The target was a nitrile hydratase beta subunit domain-containing protein from Actinomycetes, possibly a single domain of it.

Target sequence: MGDFRAGERVRVRAGDPAGHTRVPRYVRGQVGRIVESQGRWALADEVAAGVAEPRVEAVYTVAFAARDLWGEGDHEVTVDLWESYIERARRAEA

Starting binder, a 116-residue nanobody numbered sequentially along its chain: QLQLVESGGGLVQAGGSMRLSCAASGSKKKYLTGWHRQAPGKQRELVAAIAEKGTYLDDSVKGRFTISRDNTKNTVYLQMNSLKVEDTAVYYCARKKDFESARVYWGQGTQVTVSS

The two are predicted to dock like this:
């Protein structure tokens, strides 16, 4: 089970996992905040490719300040990311 | 705008069968569509998923449940056989819109109750 909690700061990994699934480029490497879990999902690219035992991971809604992403805006942007695309932010980054 | 409507739930005796339907509207794109369930006091769990070319079934339901789709009706089905009391839950249809954005859309849920 994924162990990220609401409010926790996470960094989006810079690289894509194997396969065709991608993290939107504008959030790569950015720090966001866990909003909620969207439950566990089999990885879309593995199901689509017919993998016999697709990996199953938690999917989280992660919020980013628009100002952090492109320098302006008072709103947040959310993206639903598989757990393997994120990691806990270091204390200096939080 | 993608909207999902579940149907087919209800009361059934243990050992029985039931088919759930998830009809989608507003989008013609093919996505990962899944069935999740949530029993009282428990976390929502993935039961089954279907993509254009593949399916997934959780180990707890393999051999009893199957997932399929009818593209002409834009509908995904969960056929549930040999139902157990432990299968009692609200069943939610969900769809991840596309591989890149990862946005999840949820239906409102349909109750399945299995009595002994």
């Amino acid at each position: 089970m994924g162990d990220f909690r609401a409010g926790e700061r996470v960094r989006v990994r810079a690289g894509d996992p194997a396969g065709h699934t991608r993290v939107p480029r504008y959030v790569r490497g950015q720090v966001g905040r866990i909003v909620e879990s969207q439950g566990r999902w089999a990885l879309a690219d593995e199901v689509a490719a017919g993998v016999a035992e697709p990996r199953v991971e938690a999917v989280y809604t992660v919020a980013f300040a628009a100002r952090d992403l492109w320098g302006e805006g008072d709103h947040e942007v959310t993206v639903d990311l598989w757990e393997s695309y994120i990691e806990r932010a270091r204390r200096a980054e939080a | 705008q993608l909207q999902l409507v579940e149907s087919g739930g209800g009361l059934v005796q243990a050992g029985g069968s039931m088919r759930l339907s998830c009809a989608a509207s507003g989008s013609k794109k093919k996505y990962l569509t899944g069935w999740h369930r949530q029993a009282p006091g428990k976390q929502r769990e993935l039961v089954a998923a279907i993509a254009e070319k593949g399916t997934y079934l959780d180990d707890s339901v393999k051999g009893r449940f199957t997932i399929s789709r009818d593209n002409t009706k834009n509908t995904v089905y969960l056929q549930m056989n040999s139902l157990k009391v432990e299968d009692t839950a609200v069943y939610y249809c969900a769809r991840k819109k596309d591989f890149e954005s990862a946005r999840v859309y949820w239906g409102q849920g349909t109750q399945v109750t299995v009595s002994s």

The site on the target combined strand residues, including Trp41, Val59 and Thr78 through Trp82, with helical Ala44, Val47 and Ala48 and neighbouring loops. All structures and binding effects described here, however plausible, were computed and not measured.

## Variant 1: Ala94Tyr

Against the starting design, the Ala94Tyr variant lost on predicted affinity. It exchanged a methyl group at the base of CDR3 for a large aromatic side chain. Neither binder could be placed reliably on the target, so no contact explained the loss.

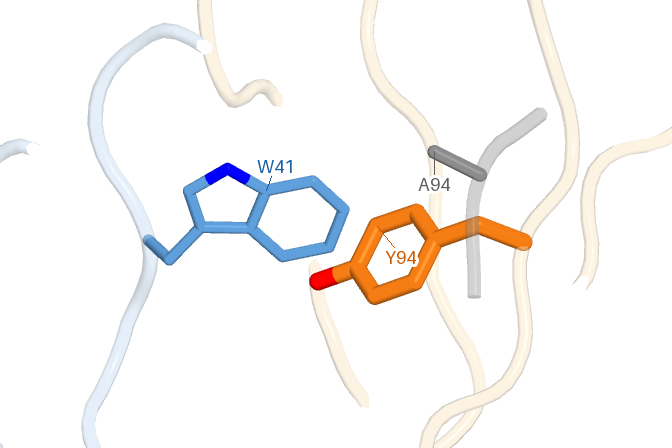
Ala94Tyr beside target Trp41, with the old side chain gray, the new one orange and the target blue. In every panel, a dashed line is a polar contact in that particular model; the discussion ignores those that don't recur across predictions.

## Variant 2: Lys29Ser/Leu32Asp/Lys96Arg

The Lys29Ser/Leu32Asp/Lys96Arg variant's modelled grip was about as tight as before. Unlike the start, it had a defined pose, with Arg96 in CDR3 resting against target Trp41 and Trp82. In CDR1, Asp32 only grazed target Trp41 and Ala44, and Ser29 made no lasting contact. Gains and losses may have cancelled, and the start remained the best design so far.

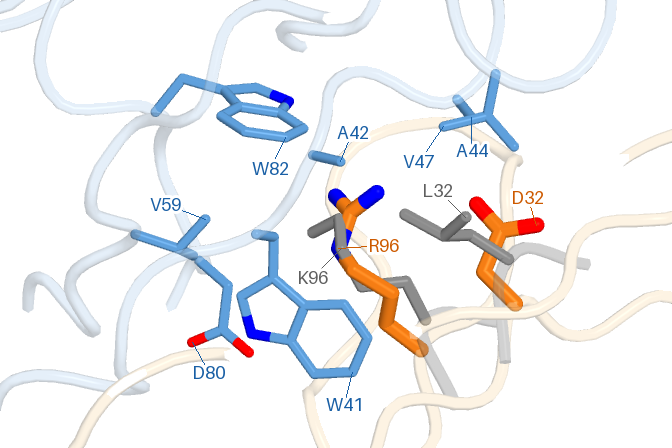
Lys96Arg and Leu32Asp among target residues including Trp41, Ala44 and Trp82.

## Variant 3: Leu32Phe/Tyr56Ile

With Leu32Phe/Tyr56Ile built in, the binder was predicted to be a looser partner than the start. CDR1 gained an aromatic ring while CDR2 gave one up. Without a dependable pose, the cause stayed unclear.

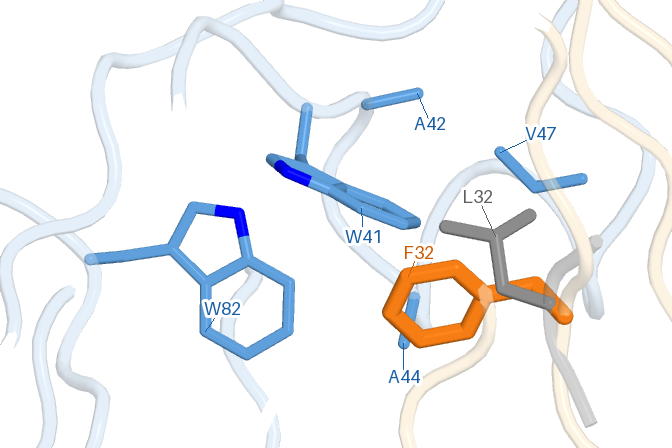
Leu32Phe with target Trp41, Ala42, Ala44, Val47 and Trp82.

## Variant 4: Ala94Ile

When binding was computed for Ala94Ile, the variant bound less strongly than the start. As with tyrosine, enlarging this side chain was unfavorable. That suggested limited room, although no trustworthy structure confirmed it.

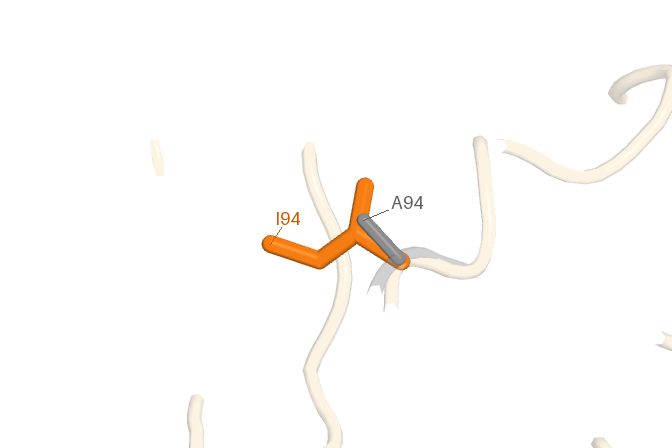
Ala94Ile, with the old binder laid onto the new pose and no target residue near enough to draw.

## Variant 5: Tyr56Trp

Judged against the start, the Tyr56Trp variant's predicted hold was looser. The CDR2 side chain stayed aromatic but grew and lost its hydroxyl. The complex was too uncertain to show which difference mattered.

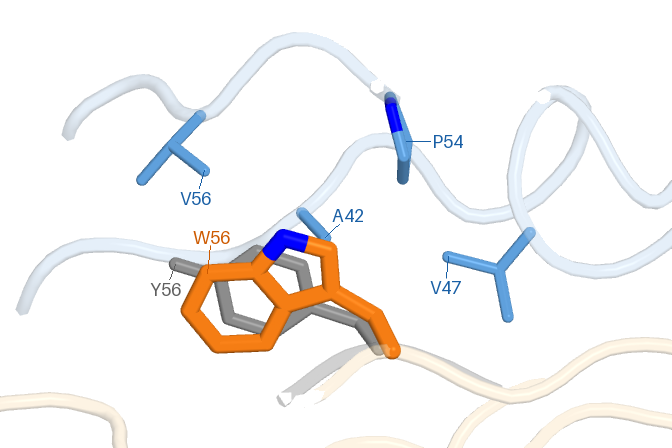
Tyr56Trp with target Ala42, Val47, Pro54 and Val56.

## Variant 6: Lys53Arg/Ala94Val

The Lys53Arg/Ala94Val variant lost to the start on computed affinity. It kept a positive charge in CDR2 and added branching at binder position 94. The result matched the other enlargements of Ala94, but the pose was unresolved and Arg53 could also have contributed.

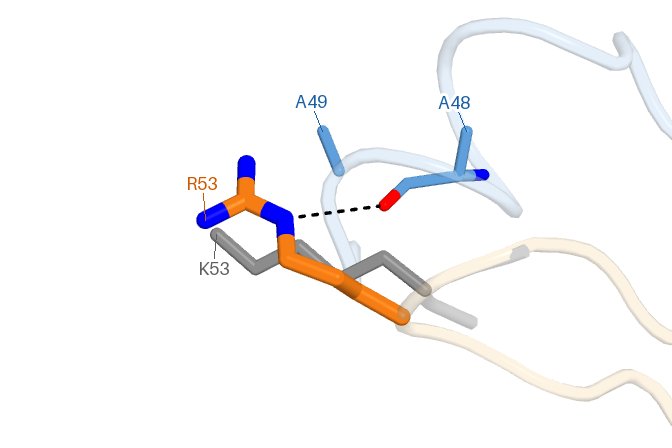
Lys53Arg with target Ala48 and Ala49.

## Variant 7: Arg103Thr

Introducing Arg103Thr gave the target a looser predicted partner than the start. A long, positively charged CDR3 side chain became short and neutral, with no reliable contacts to compare. The start was still the best design so far.

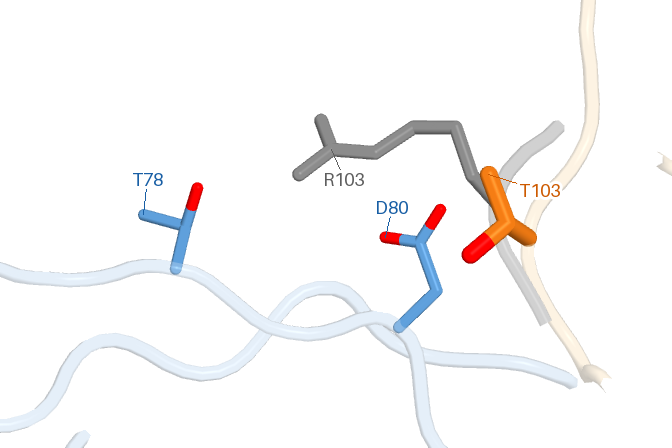
Arg103Thr with target Thr78 and Asp80.

## Variant 8: Leu32Met/Gly34Ile/Ala102Asn

Binding was assessed for Leu32Met/Gly34Ile/Ala102Asn, and the variant was expected to bind less strongly than the start. CDR1 received a flexible methionine and a bulky isoleucine, and CDR3 a polar amide. No convincing pose emerged to explain the result, and none of the replacements was kept.

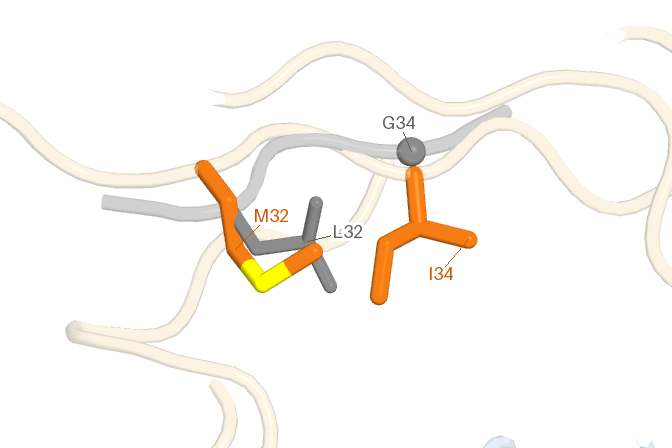
Leu32Met and Gly34Ile, with the old binder laid onto the new pose and no target residue within drawing range.

## Variant 9: Lys96Phe

Compared with the start, the Lys96Phe variant's modelled hold was far firmer. The lysine version had no settled position on the target, whereas Phe96 nestled against target Trp41, Val59 and Trp82.

A flat, uncharged ring probably suited this nonpolar patch because it could be buried without the cost of stripping water from a charge. Arginine had reached both tryptophans in variant 2 without a net gain, though it came with other replacements. Here the effect belonged to phenylalanine alone, and this became the best design so far.

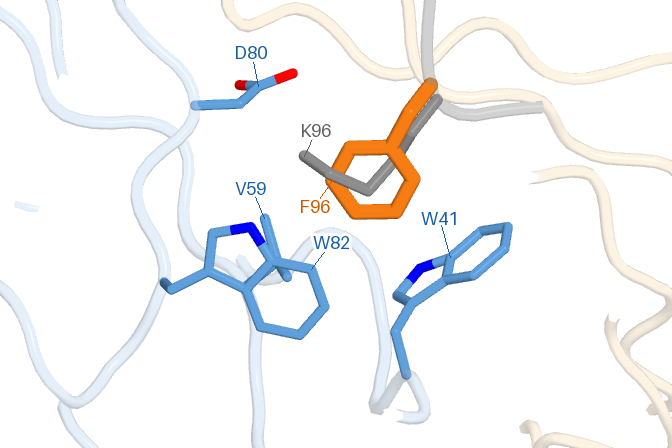
Lys96Phe with target Trp41, Val59, Asp80 and Trp82.

## Variant 10: Leu32Lys/Thr55Ile/Ala94Val

Against the Phe96 design, the Leu32Lys/Thr55Ile/Ala94Val variant lost heavily on predicted affinity. Binder Leu32 had lain against target Trp41, Ala44 and Val47, and binder Ala94 against the same tryptophan, while binder Thr55 had brushed target Val47. Afterwards the pose was no longer reliable. A charge on a nonpolar surface and crowding at the tryptophan were both plausible causes, but could not be separated.

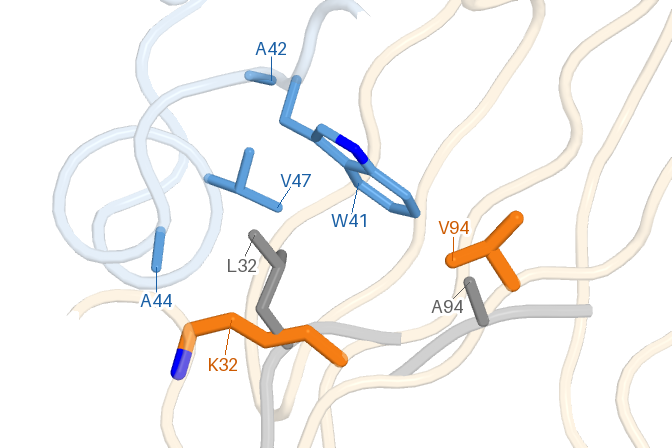
Leu32Lys and Ala94Val with target Trp41, Ala42, Ala44 and Val47.

## Variant 11: Leu32Trp/Tyr56Ile

With Leu32Trp/Tyr56Ile, the Phe96 design became a much looser partner in the prediction. Binder Tyr56 had covered target Ala42, Pro54 and Val56, and the variant could not be placed with confidence. Isoleucine may have been too short to span that surface, or tryptophan too large for the leucine's place beside target Trp41.

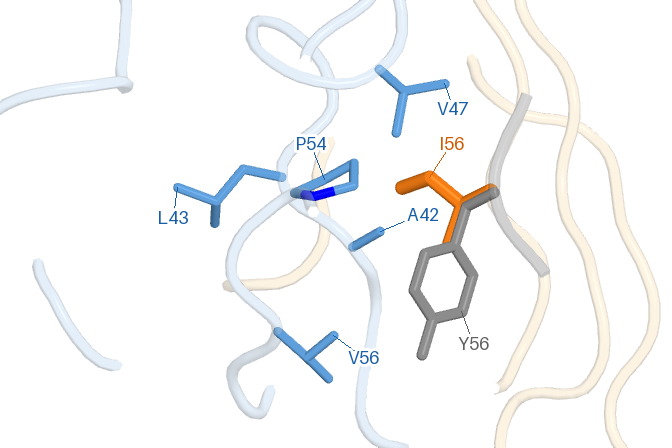
Tyr56Ile, with the variant laid onto the earlier design's pose, near target residues including Ala42, Pro54 and Val56.

## Variant 12: Gly54Trp

When binding was modelled for Gly54Trp, the variant bound far less strongly than the best design so far. Gly54 in CDR2 had only skimmed target Val47 and Ala48, yet the pose became uncertain with tryptophan there. The ring may have lacked room, or the loop may have needed glycine's backbone freedom. Variant 9 remained the best design so far.

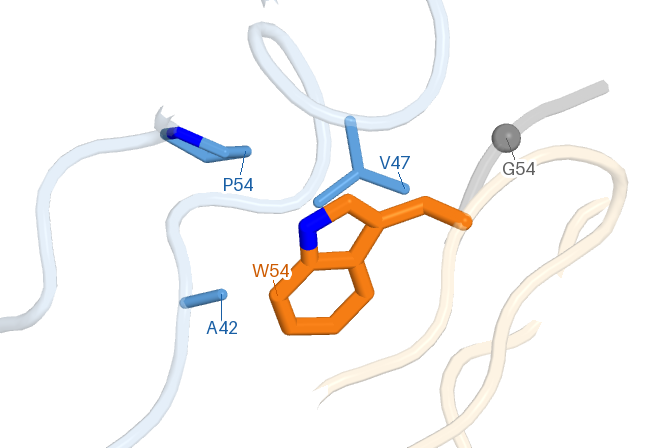
Gly54Trp with target Ala42, Val47 and Pro54.

## Variant 13: Thr33Val/Ala102Leu

Judged against variant 9, the Thr33Val/Ala102Leu variant's predicted hold was firmer. Binder Ala102 had made a backbone-to-backbone hydrogen bond with target Asp80. Leucine preserved it and added packing against target Val79 and Asp80, while binder position 33 stayed in slight contact with target Trp41. Elsewhere, binder Leu32 reached target Trp82, and binder Arg103 formed a salt bridge with target Asp80.

Extra nonpolar contact around an existing hydrogen bond offered a likely explanation, though neither replacement was tested alone. Both were carried forward.

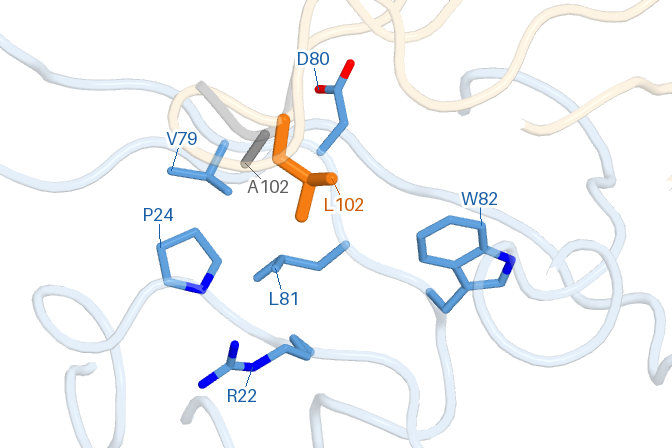
Ala102Leu among target residues including Arg22, Pro24, Val79 and Asp80.

## Variant 14: Arg103Asp

Against the best design so far, the Arg103Asp variant lost on computed affinity. Binder Arg103 had supplied a hydrogen bond to target Thr78 and the salt bridge to target Asp80. Aspartate made neither and put a negative charge near that target carboxylate. Repulsion probably contributed, but neutral threonine had also lost in the starting background, suggesting that arginine's own interactions mattered. Arginine was retained.

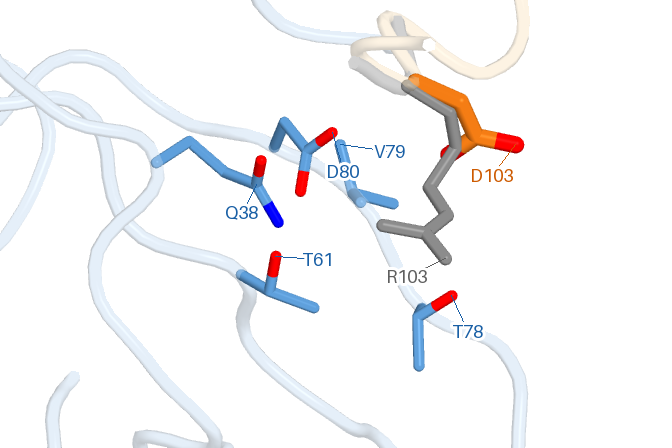
Arg103Asp among target residues including Gln38, Thr78 and Asp80.

## Variant 15: Val33Met/Thr55Gly/Asp98Leu

The Val33Met/Thr55Gly/Asp98Leu variant's modelled grip was tighter than that of variant 13. Asp98 in CDR3 had made no consistent contact, whereas Leu98 settled against target Ala44 and Trp82. Binder positions 33 and 55 still only grazed target Trp41 and Val47, respectively.

Binder Leu46 gained packing with target Val56, and binder Phe96 with target Asp80. In exchange, binder Tyr31 lost its packing with target Ala44, binder Leu32 lost that with target Trp82, and binder Arg103 lost its salt bridge. The added nonpolar contact may have outweighed these losses, although no single replacement could be credited. All three were carried forward.

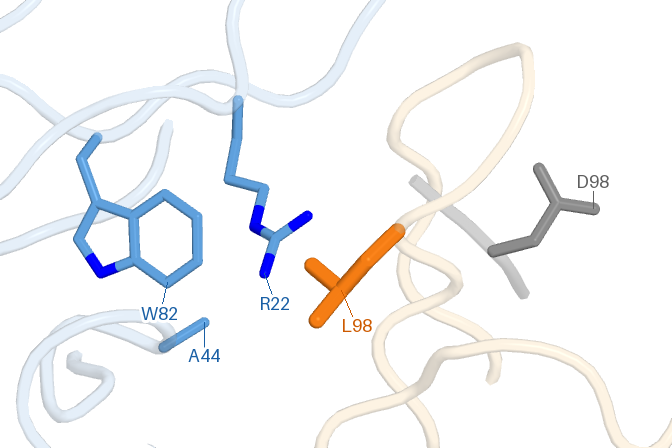
Asp98Leu with target Arg22, Ala44 and Trp82.

## Variant 16: Leu32Phe/Gly34Leu/Leu98Val

Engineering Leu32Phe/Gly34Leu/Leu98Val into variant 15 gave a far looser predicted partner. Binder Leu32 had rested on target Trp41, Ala44 and Val47, with binder Gly34 just reaching that tryptophan. No dependable pose remained. Added bulk in CDR1 may have crowded target Trp41, and the shorter Val98 may have fallen short of target Ala44 and Trp82. The replacements were not kept.

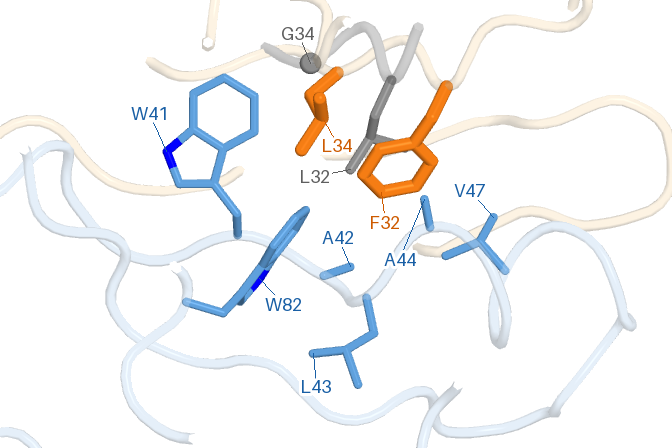
Leu32Phe and Gly34Leu among target residues including Trp41, Ala44, Val47 and Trp82.

## The overall best design

Variant 15 was the best overall, with a confidently modelled interface and far stronger predicted binding than the start. It differed from the start by Thr33Met/Thr55Gly/Lys96Phe/Asp98Leu/Ala102Leu.

Final sequence: QLQLVESGGGLVQAGGSMRLSCAASGSKKKYLMGWHRQAPGKQRELVAAIAEKGGYLDDSVKGRFTISRDNTKNTVYLQMNSLKVEDTAVYYCARFKLFESLRVYWGQGTQVTVSS

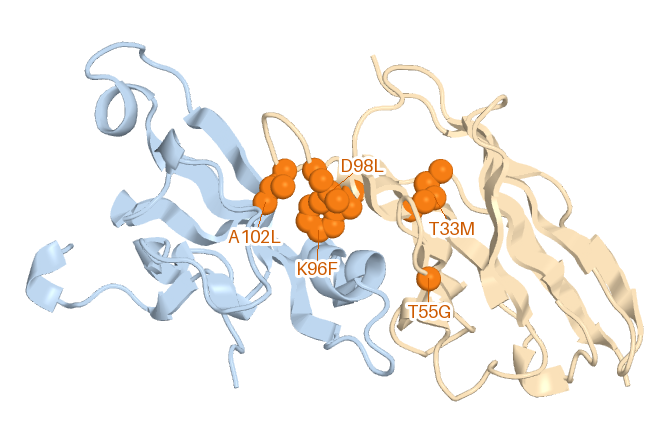
The whole final complex, with the target pale blue, the binder pale orange and side chains differing from the start as orange spheres.

## What the predictions favored

The predictions favored close nonpolar packing around target Trp41 and Trp82. The clearest preference was phenylalanine at binder position 96. Leucines extended the interface, with binder Leu32 on target Trp41, Ala44 and Val47, binder Leu98 on target Ala44 and Trp82, and binder Leu102 on target Arg22, Pro24 and Val79. Binder Leu46, Ala51 and Tyr56 covered the adjoining surface, and tyrosine fared better than tryptophan at position 56.

Hydrogen bonds complemented this packing. The binder backbone at positions 102 and 104 bonded to target Asp80, binder His36 to the backbone of target Arg40, and binder Trp106 to target Gln38. At binder position 103, a long, positively charged arginine reaching target Thr78 was preferred to threonine or aspartate.

The predictions argued against enlarging binder Ala94, putting a bulky ring at binder Gly54, or placing a negative charge beside target Asp80. Variants with an aromatic residue or lysine at binder position 32, or a large side chain at 34, also lost, although those replacements were only tried in combination with others.